User: The target is a Lactobacillales protein annotated as a MarR family transcriptional regulator and cinnamoyl ester hydrolase.

Target sequence: MDQECGVSKVMDIFGGKWKLKILWIICNHEGIRFNQLRREVNGITNVMLTRSLELLMEHNLVIRKDFQTIPPHVEYYLTKKGEDLVPFMQQLDLWGRENL

Starting antibody Fv: VH: QVQLTESGPGLVAPSQSLSITCTVSGFSPTSSFDHWVRQPPGKGLEWLVVILDNGYTEYNSALKSRLSISKDNSKSQVFLKMNSLQTDDTAMYYCARDTGVAYWGQGTTLTVSS VL: DIELTQSPATLSVTPGDSVSLSCRASQSIRNLLHWYQQKSHESPRLLIKYASQLESGIPSRFSGSGSGTDFTLSINSVETEDFGMYFCQQDSKLTLTFGGGTKLEIK

Here is the predicted structure of the unmutated complex.
């Protein structure tokens, strides 16, 4: 697949089971914490969630905000770049519910 | 004990460009977000832009076409540029470093006047 | 975008009075709300972080409460050095959002 193709570039990021679903859940629950996110992505392991979040952050779609408190408090948010995907995810959600 | 110091030109003519620098000292390496915020005389605070350590940026959408931000991590400096200045850009300009709670510089005054 | 609405815009009091300042967010920001004091020609000074945590070096007459959308800064027995502007600021996303401020002035 041609590396200049936009769909190919999207697949390089989202070519797995979990990352698009994680992004969708963060969109609907900004500020979500790791354990709640893991519970909402049914079936994901801690290892897979960690790796998925790292890739999403590497591509600047998600940020991890550490509030540097005691006890530790860390939250996940969409960037503006990640928010640009929301309309597409909404259309995928609608299509999936109607056709699958 | 993070300390932030802004430096800039003070007085600029309309239609010219602003360049201001924030120098950060006393900082230990941690993940941080660096912001520029302005305050017109007698008015509230207006957020302008943020830059992350990896260079990712987000801008106030009303001002995005006139702003650019960059940083040099090796020198602990953050740079703001603003084009096409008008008299209503007159304000105190602050940099702030957000490591969970924002720490502010003392600000630098910009006056836009002929 | 999240909006922060502060009220009242101006609060005129005599030293010794106790006062409360309000900040309301347009959507839940949980406890990620900070309070600043700003005196004339000075940069903002952090008073309260995370809705209720008093910053080191700030007098105990200052306190904060609230969560979600409704937040209150309280000053018990206002002193002459307390007059000035008070801003709330939210810190629940990458951008910073500020309230319009409450001016605390001598009656």
């Amino acid at each position: 697949m041609d590396q200049e193709c936009g769909v190919s570039k999207v697949m390089d990021i989202f070519g797995g089971k979990w990352k698009l679903k994680i992004l969708w859940i963060i969109c609907n629950h900004e500020g979500i914490r790791f354990n709640q996110l893991r519970r909402e992505v049914n079936g994901i392991t801690n290892v897979m969630l960690t790796r998925s979040l790292e890739l999403l952050m590497e591509h600047n779609l998600v940020i991890r905000k550490d509030f540097q408190t005691i006890p530790p408090h860390v939250e996940y948010y969409l960037t503006k770049k990640g928010e640009d995907l929301v309309p597409f995810m909404q259309q995928l959600d609608l299509w999936g519910r109607e056709n699958l | 004990q993070v300390q932030l110091t802004e430096s800039g030109p003070g007085l600029v003519a309309p239609s010219q460009s602003l360049s201001i620098t924030c120098t950060v000292s006393g900082f230990s390496p941690t993940s941080s977000f660096d912001h520029w915020v302005r305050q017109p005389p007698g008015k509230g605070l207006e957020w302008l832009v943020v830059i992350l350590d990896n260079g990712y940026t987000e801008y106030n959408s009303a001002l995005k076409s006139r702003l650019s931000i960059s940083k040099d991590n090796s020198k602990s400096q953050v740079f703001l540029k603003m084009n096409s200045l008008q008299t209503d850009d007159t304000a105190m300009y602050y940099c702030a470093r957000d490591t969970g709670v924002a720490y502010w510089g003392q600000g630098t005054t910009l006056t836009v006047s002929s | 975008d999240i909006e922060l609405t502060q009220s009242p815009a101006t609060l005129s009091v005599t030293p010794g009075d106790s006062v409360s300042l309000s900040c309301r967010a347009s959507q839940s920001i949980r406890n990620l709300l900070h309070w600043y004091q700003q005196k004339s020609h000075e940069s903002p000074r952090l008073l309260i972080k995370y809705a209720s945590q008093l910053e080191s070096g700030i007098p105990s007459r200052f306190s904060g409460s609230g969560s979600g959308t409704d937040f209150t800064l309280s000053i018990n027995s206002v002193e002459t050095e307390d007059f000035g502007m008070y801003f709330c600021q939210q810190d629940s996303k990458l951008t910073l959002t500020f309230g319009g401020g409450t001016k605390l002035e001598i009656k």

Where is the site?

Expert: It covers target strand residues including I63, K65, E75 and Y77, loop residues including E30, N60, F67, Q68 and T79, and helical K80, K81 and E83. Heavy chain (HC) and light chain (LC) are each numbered sequentially. Every structure and binding effect here is a computational prediction, not a measurement.

User: The first design has N to F at position 54 in HC CDR-H2, where asparagine hydrogen-bonds to target N60. What is the binding consequence?

Expert: Greatly reduced predicted binding, with no reliable pose. Phenylalanine is bulkier and probably cannot replace that hydrogen bond.

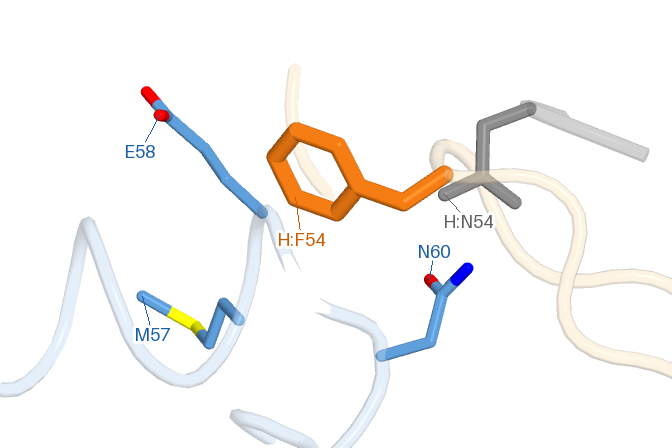
HC N to F at position 54 near target M57, E58 and N60, with the old side chain gray, the new orange and the target blue. Throughout, dashed lines are the polar contacts of just the one model drawn; some don't hold up in repeat predictions, and the text doesn't count them.

User: Does N to D at position 54 of HC, beside the same N60, favour complex formation?

Expert: Formation is strongly disfavoured in the model, and docking is uncertain. Aspartate matches asparagine's size but lacks its donor group, so the neutral amide seems to matter.

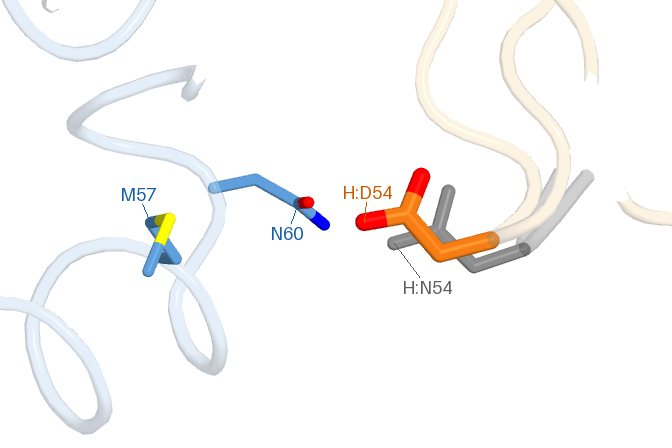
HC N to D at position 54, overlaid on the earlier pose, near target M57 and N60.

User: HC E58 lies against target K80 and hydrogen-bonds to its backbone. After E to W at position 58, is binding more or less avid?

Expert: Far less avid, the prediction suggests, with no dependable pose. A large indole probably suits this lysine poorly compared with a flexible acid.

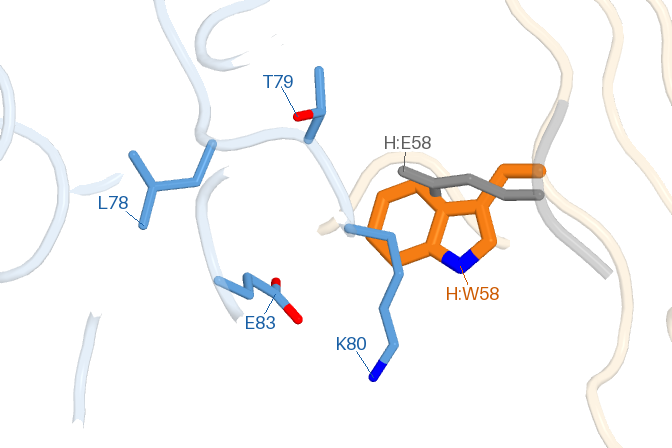
HC E to W at position 58 near target L78, T79, K80 and E83.

User: HC T57, also in CDR-H2, has no stable target contact. What follows from T to A at position 57?

Expert: Enhanced predicted binding, so this becomes the working design. Alanine makes no steady contact either, leaving the gain unexplained by contacts.

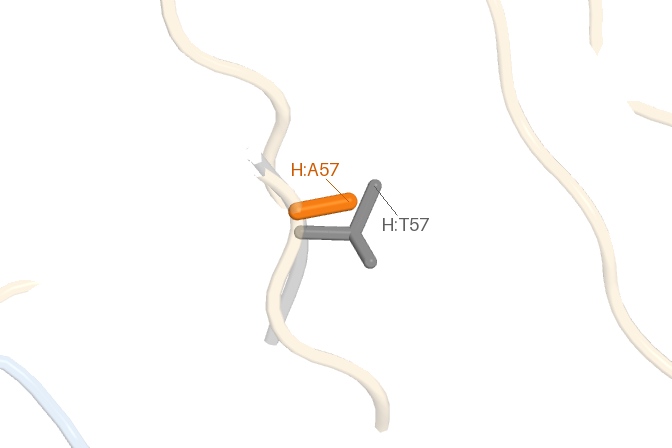
HC T to A at position 57, with no target residue close enough to draw.

User: HC Y56 rests on target N60, T79 and K81 and hydrogen-bonds to the K81 backbone. Is the complex favoured by Y to F at position 56?

Expert: It is heavily disfavoured in the prediction, with no trustworthy pose. Only the hydroxyl is removed, which points to its hydrogen bond as important.

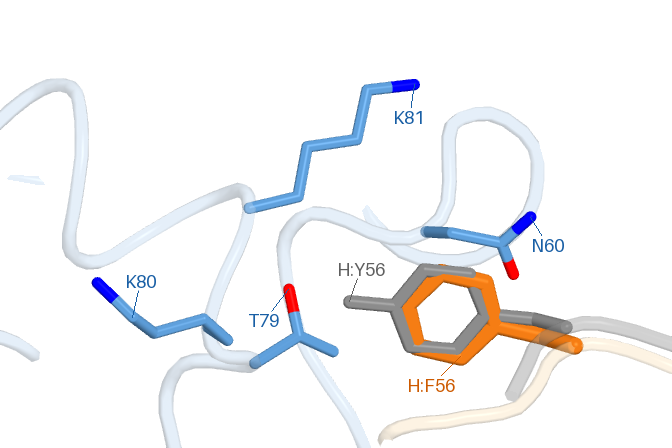
HC Y to F at position 56 near target N60, T79, K80 and K81.

User: HC L52 in CDR-H2 only grazes target I63. Is binding more avid after L to G at position 52?

Expert: Much less avid, as modelled, and the pose is unresolved. So faint a contact hardly explains that; leucine may support the loop's shape.

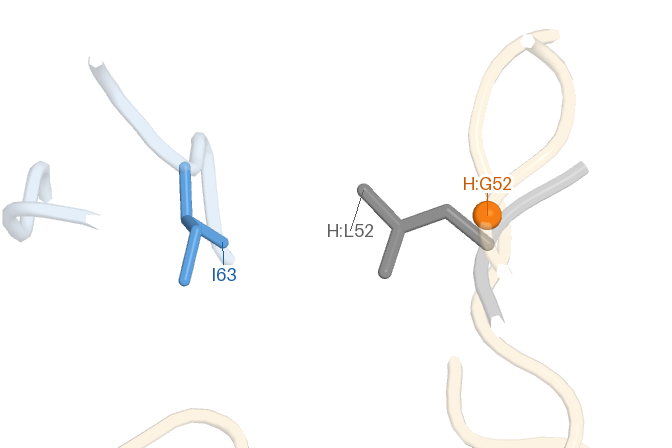
HC L to G at position 52 near target I63.

User: LC L32 in CDR-L1 sits against target F67. What does L to H at position 32 do?

Expert: It reduces predicted binding. Histidine hydrogen-bonds to target E75 and Y77, but the F67 packing goes, as does HC Y56's bond to the target K81 backbone. The polar gains apparently do not repay those losses.

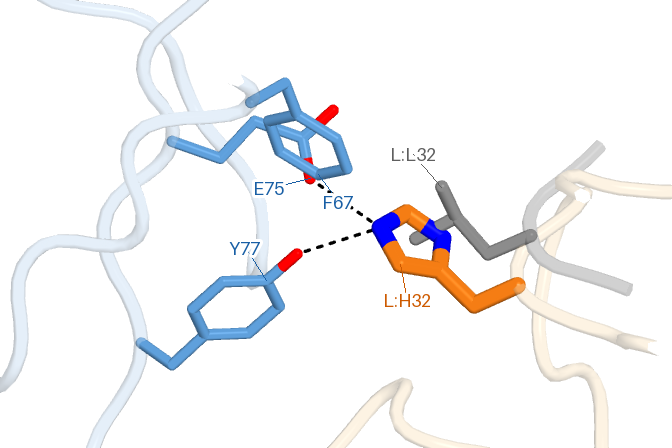
LC L to H at position 32 near target F67, E75 and Y77.

User: Is formation favoured by Y to T at position 56 of HC, replacing the ring that lies on target N60, T79 and K81?

Expert: It is computed to be strongly disfavoured, without a settled pose. Threonine has a hydroxyl but is probably too short to reach the K81 backbone.

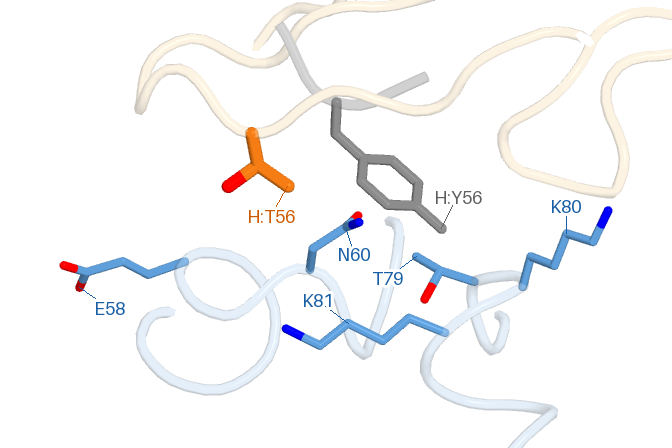
HC Y to T at position 56 near target E58, N60, T79, K80 and K81.

User: And how avid is binding with Y to S at position 56, replacing that same HC tyrosine?

Expert: Far less avid, by prediction, again with uncertain docking. Serine likely shares threonine's short reach and offers even less packing surface.

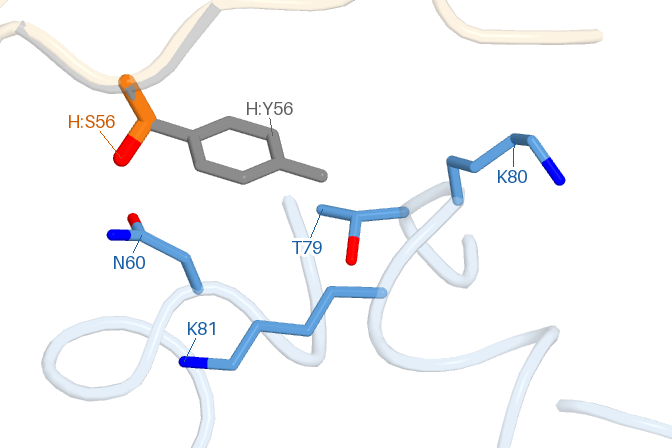
HC Y to S at position 56, overlaid on the earlier pose, near target N60, T79, K80 and K81.

User: HC D98 in CDR-H3 forms a salt bridge with target K65. What is the effect of D to Q at position 98?

Expert: Enhanced binding is predicted, and the replacement joins the working design. Glutamine only brushes K65, while HC P29 gains packing on target Q68 and HC F33 on target I63. Giving up the bridge may let the loops settle more favourably.

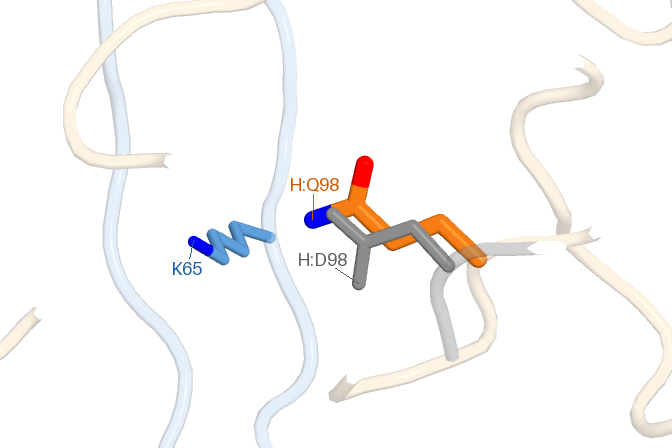
HC D to Q at position 98 near target K65.

User: HC F33 in CDR-H1 now leans on target I63. Does F to W at position 33 favour the complex?

Expert: Predicted formation is essentially unaffected, so phenylalanine stays. Tryptophan touches both I63 and K65 on the target, but HC P29 loses target Q68, perhaps cancelling the benefit.

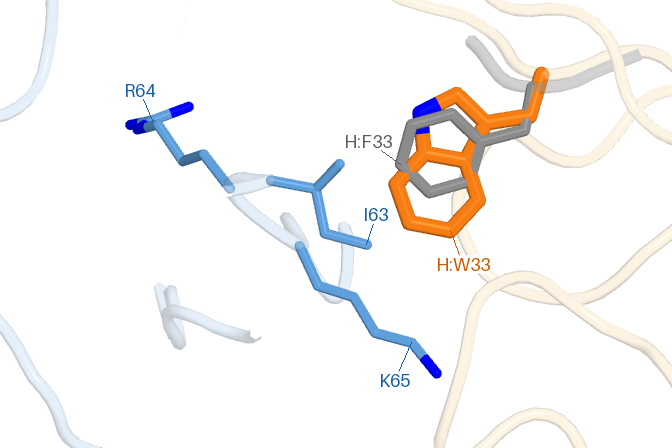
HC F to W at position 33 near target I63, R64 and K65.

User: LC K93 in CDR-L3 forms salt bridges with target E30 and E83. Is binding more or less avid after K to N at position 93?

Expert: Less avid, the model indicates. Asparagine keeps no stable contact, presumably lacking both the length and the charge to engage these acids.

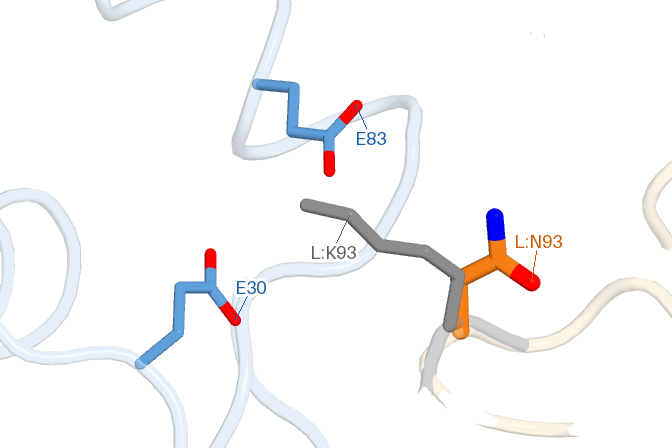
LC K to N at position 93 near target E30 and E83.

User: What about Y to E at position 56 of HC, where tyrosine bonds to the target K81 backbone?

Expert: Sharply reduced predicted binding, with no credible pose. Even with target lysines nearby, an acid seems no substitute for the ring and its hydroxyl.

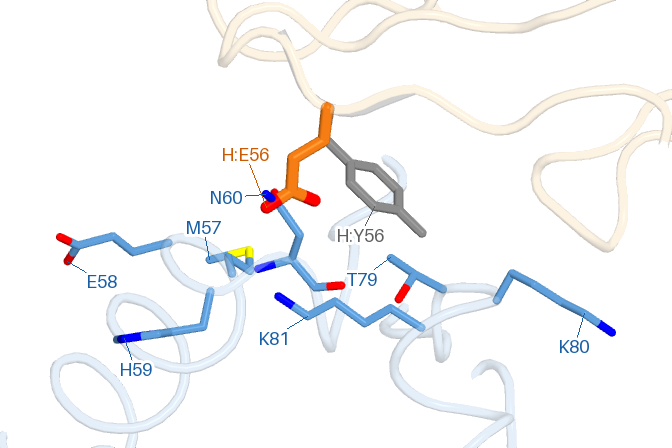
HC Y to E at position 56, overlaid on the earlier pose, near target N60, T79, K80 and K81.

User: LC L94 in CDR-L3 nestles against target I63. Is formation favoured by L to V at position 94?

Expert: It is disfavoured in the model. Valine still touches I63, but HC Y56 loses its packing on target K81 and HC T99 its backbone bond to target Q68. The shorter side chain may shift how the antibody sits.

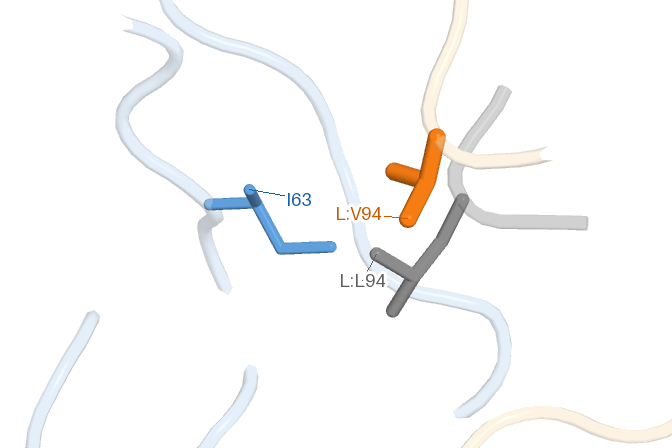
LC L to V at position 94 near target I63.

User: LC S92, in the same loop, just skims target Y77. How avid is binding after S to G at position 92?

Expert: More avid, by prediction, and the working design takes it up. The backbones of LC G92 and K93 hydrogen-bond to target K65, K93 packs against target E30, and LC Y50 bonds to the target F67 backbone. LC D91's backbone bond to K65 goes, as does the packing of HC P29 on target Q68 and HC F33 on target I63. Glycine's flexibility may help the loop fit around K65.

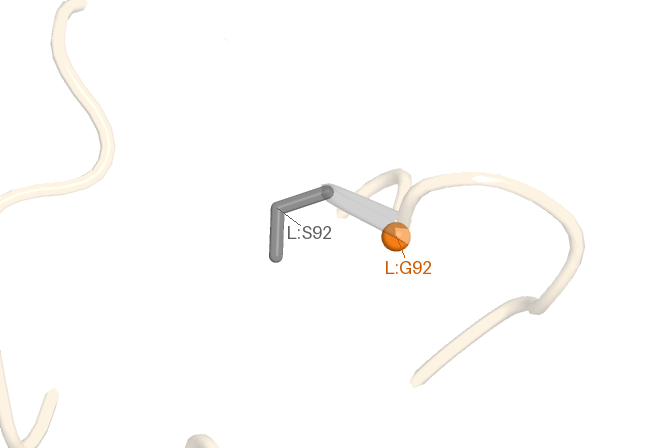
LC S to G at position 92, with no target residue close enough to draw.

User: What comes of Y to Q at position 56, replacing the HC tyrosine on target N60, T79 and K81?

Expert: Greatly reduced predicted binding, and no reliable pose. Glutamine can hydrogen-bond, but this spot appears to need ring and hydroxyl together.

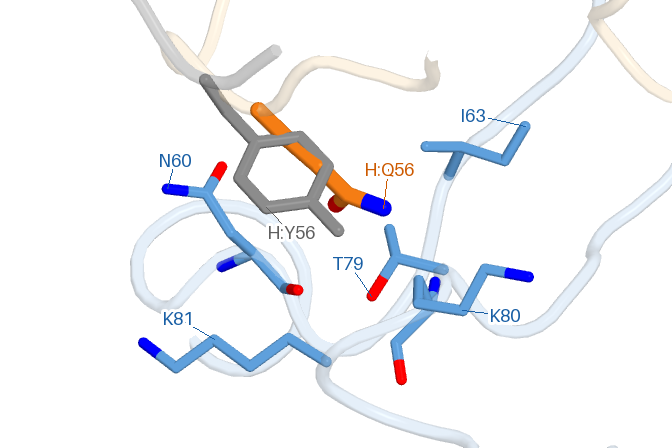
HC Y to Q at position 56, overlaid on the earlier pose, near target N60, I63, T79, K80 and K81.

User: HC G100 in CDR-H3 lightly touches target D66, F67 and Q68. Does G to V at position 100 favour the complex?

Expert: The prediction disfavours it. Valine packs against Q68, but HC F33 loses target K65 and LC Y50 its bond to the target F67 backbone. The added bulk probably nudges that target loop away.

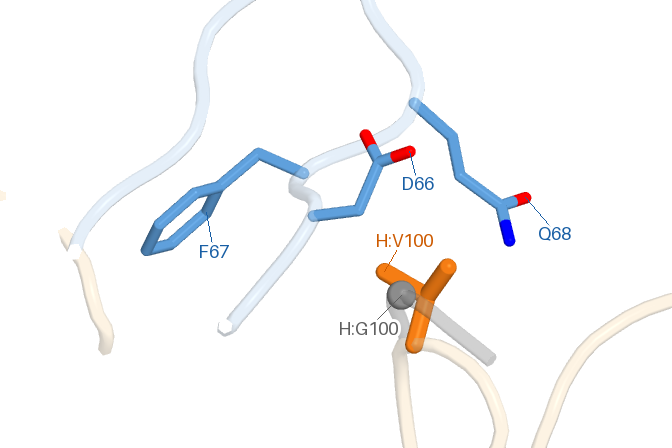
HC G to V at position 100 near target D66, F67 and Q68.

User: Which design is best overall?

Expert: The one combining HC T to A at position 57, HC D to Q at position 98 and LC S to G at position 92. It is predicted to bind far better than the start, with a confidently modelled interface.

Its sequence: VH: QVQLTESGPGLVAPSQSLSITCTVSGFSPTSSFDHWVRQPPGKGLEWLVVILDNGYAEYNSALKSRLSISKDNSKSQVFLKMNSLQTDDTAMYYCARQTGVAYWGQGTTLTVSS VL: DIELTQSPATLSVTPGDSVSLSCRASQSIRNLLHWYQQKSHESPRLLIKYASQLESGIPSRFSGSGSGTDFTLSINSVETEDFGMYFCQQDGKLTLTFGGGTKLEIK

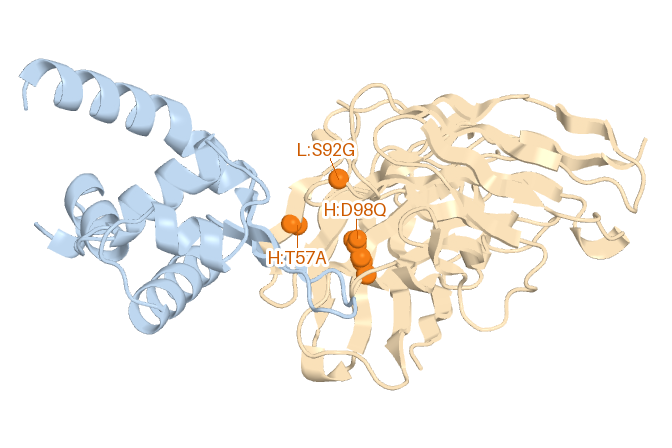
The final complex, target pale blue and binder pale orange, with changed side chains as orange spheres.

User: What does this target want from a binder?

Expert: Against target N60 and T79 to K81, the predictions favour tyrosine at HC 56, a neutral amide at HC 54 and glutamate over tryptophan at HC 58, with leucine kept at HC 52. They favour a long positive side chain at LC 93 for target E30 and E83, and leucines at LC 32 and 94 for target F67 and I63. Either aromatic tested at HC 33 serves.

Around target K65, they prefer glycine at LC 92 and glutamine over aspartate at HC 98. HC 57 does better as alanine. LC R30, LC Y50 and HC T99 also contact the target but are untested.

The predictions argue against replacing the contacting CDR-H2 residues, adding bulk at HC 100, or trading hydrophobic packing at LC 32 for hydrogen bonds.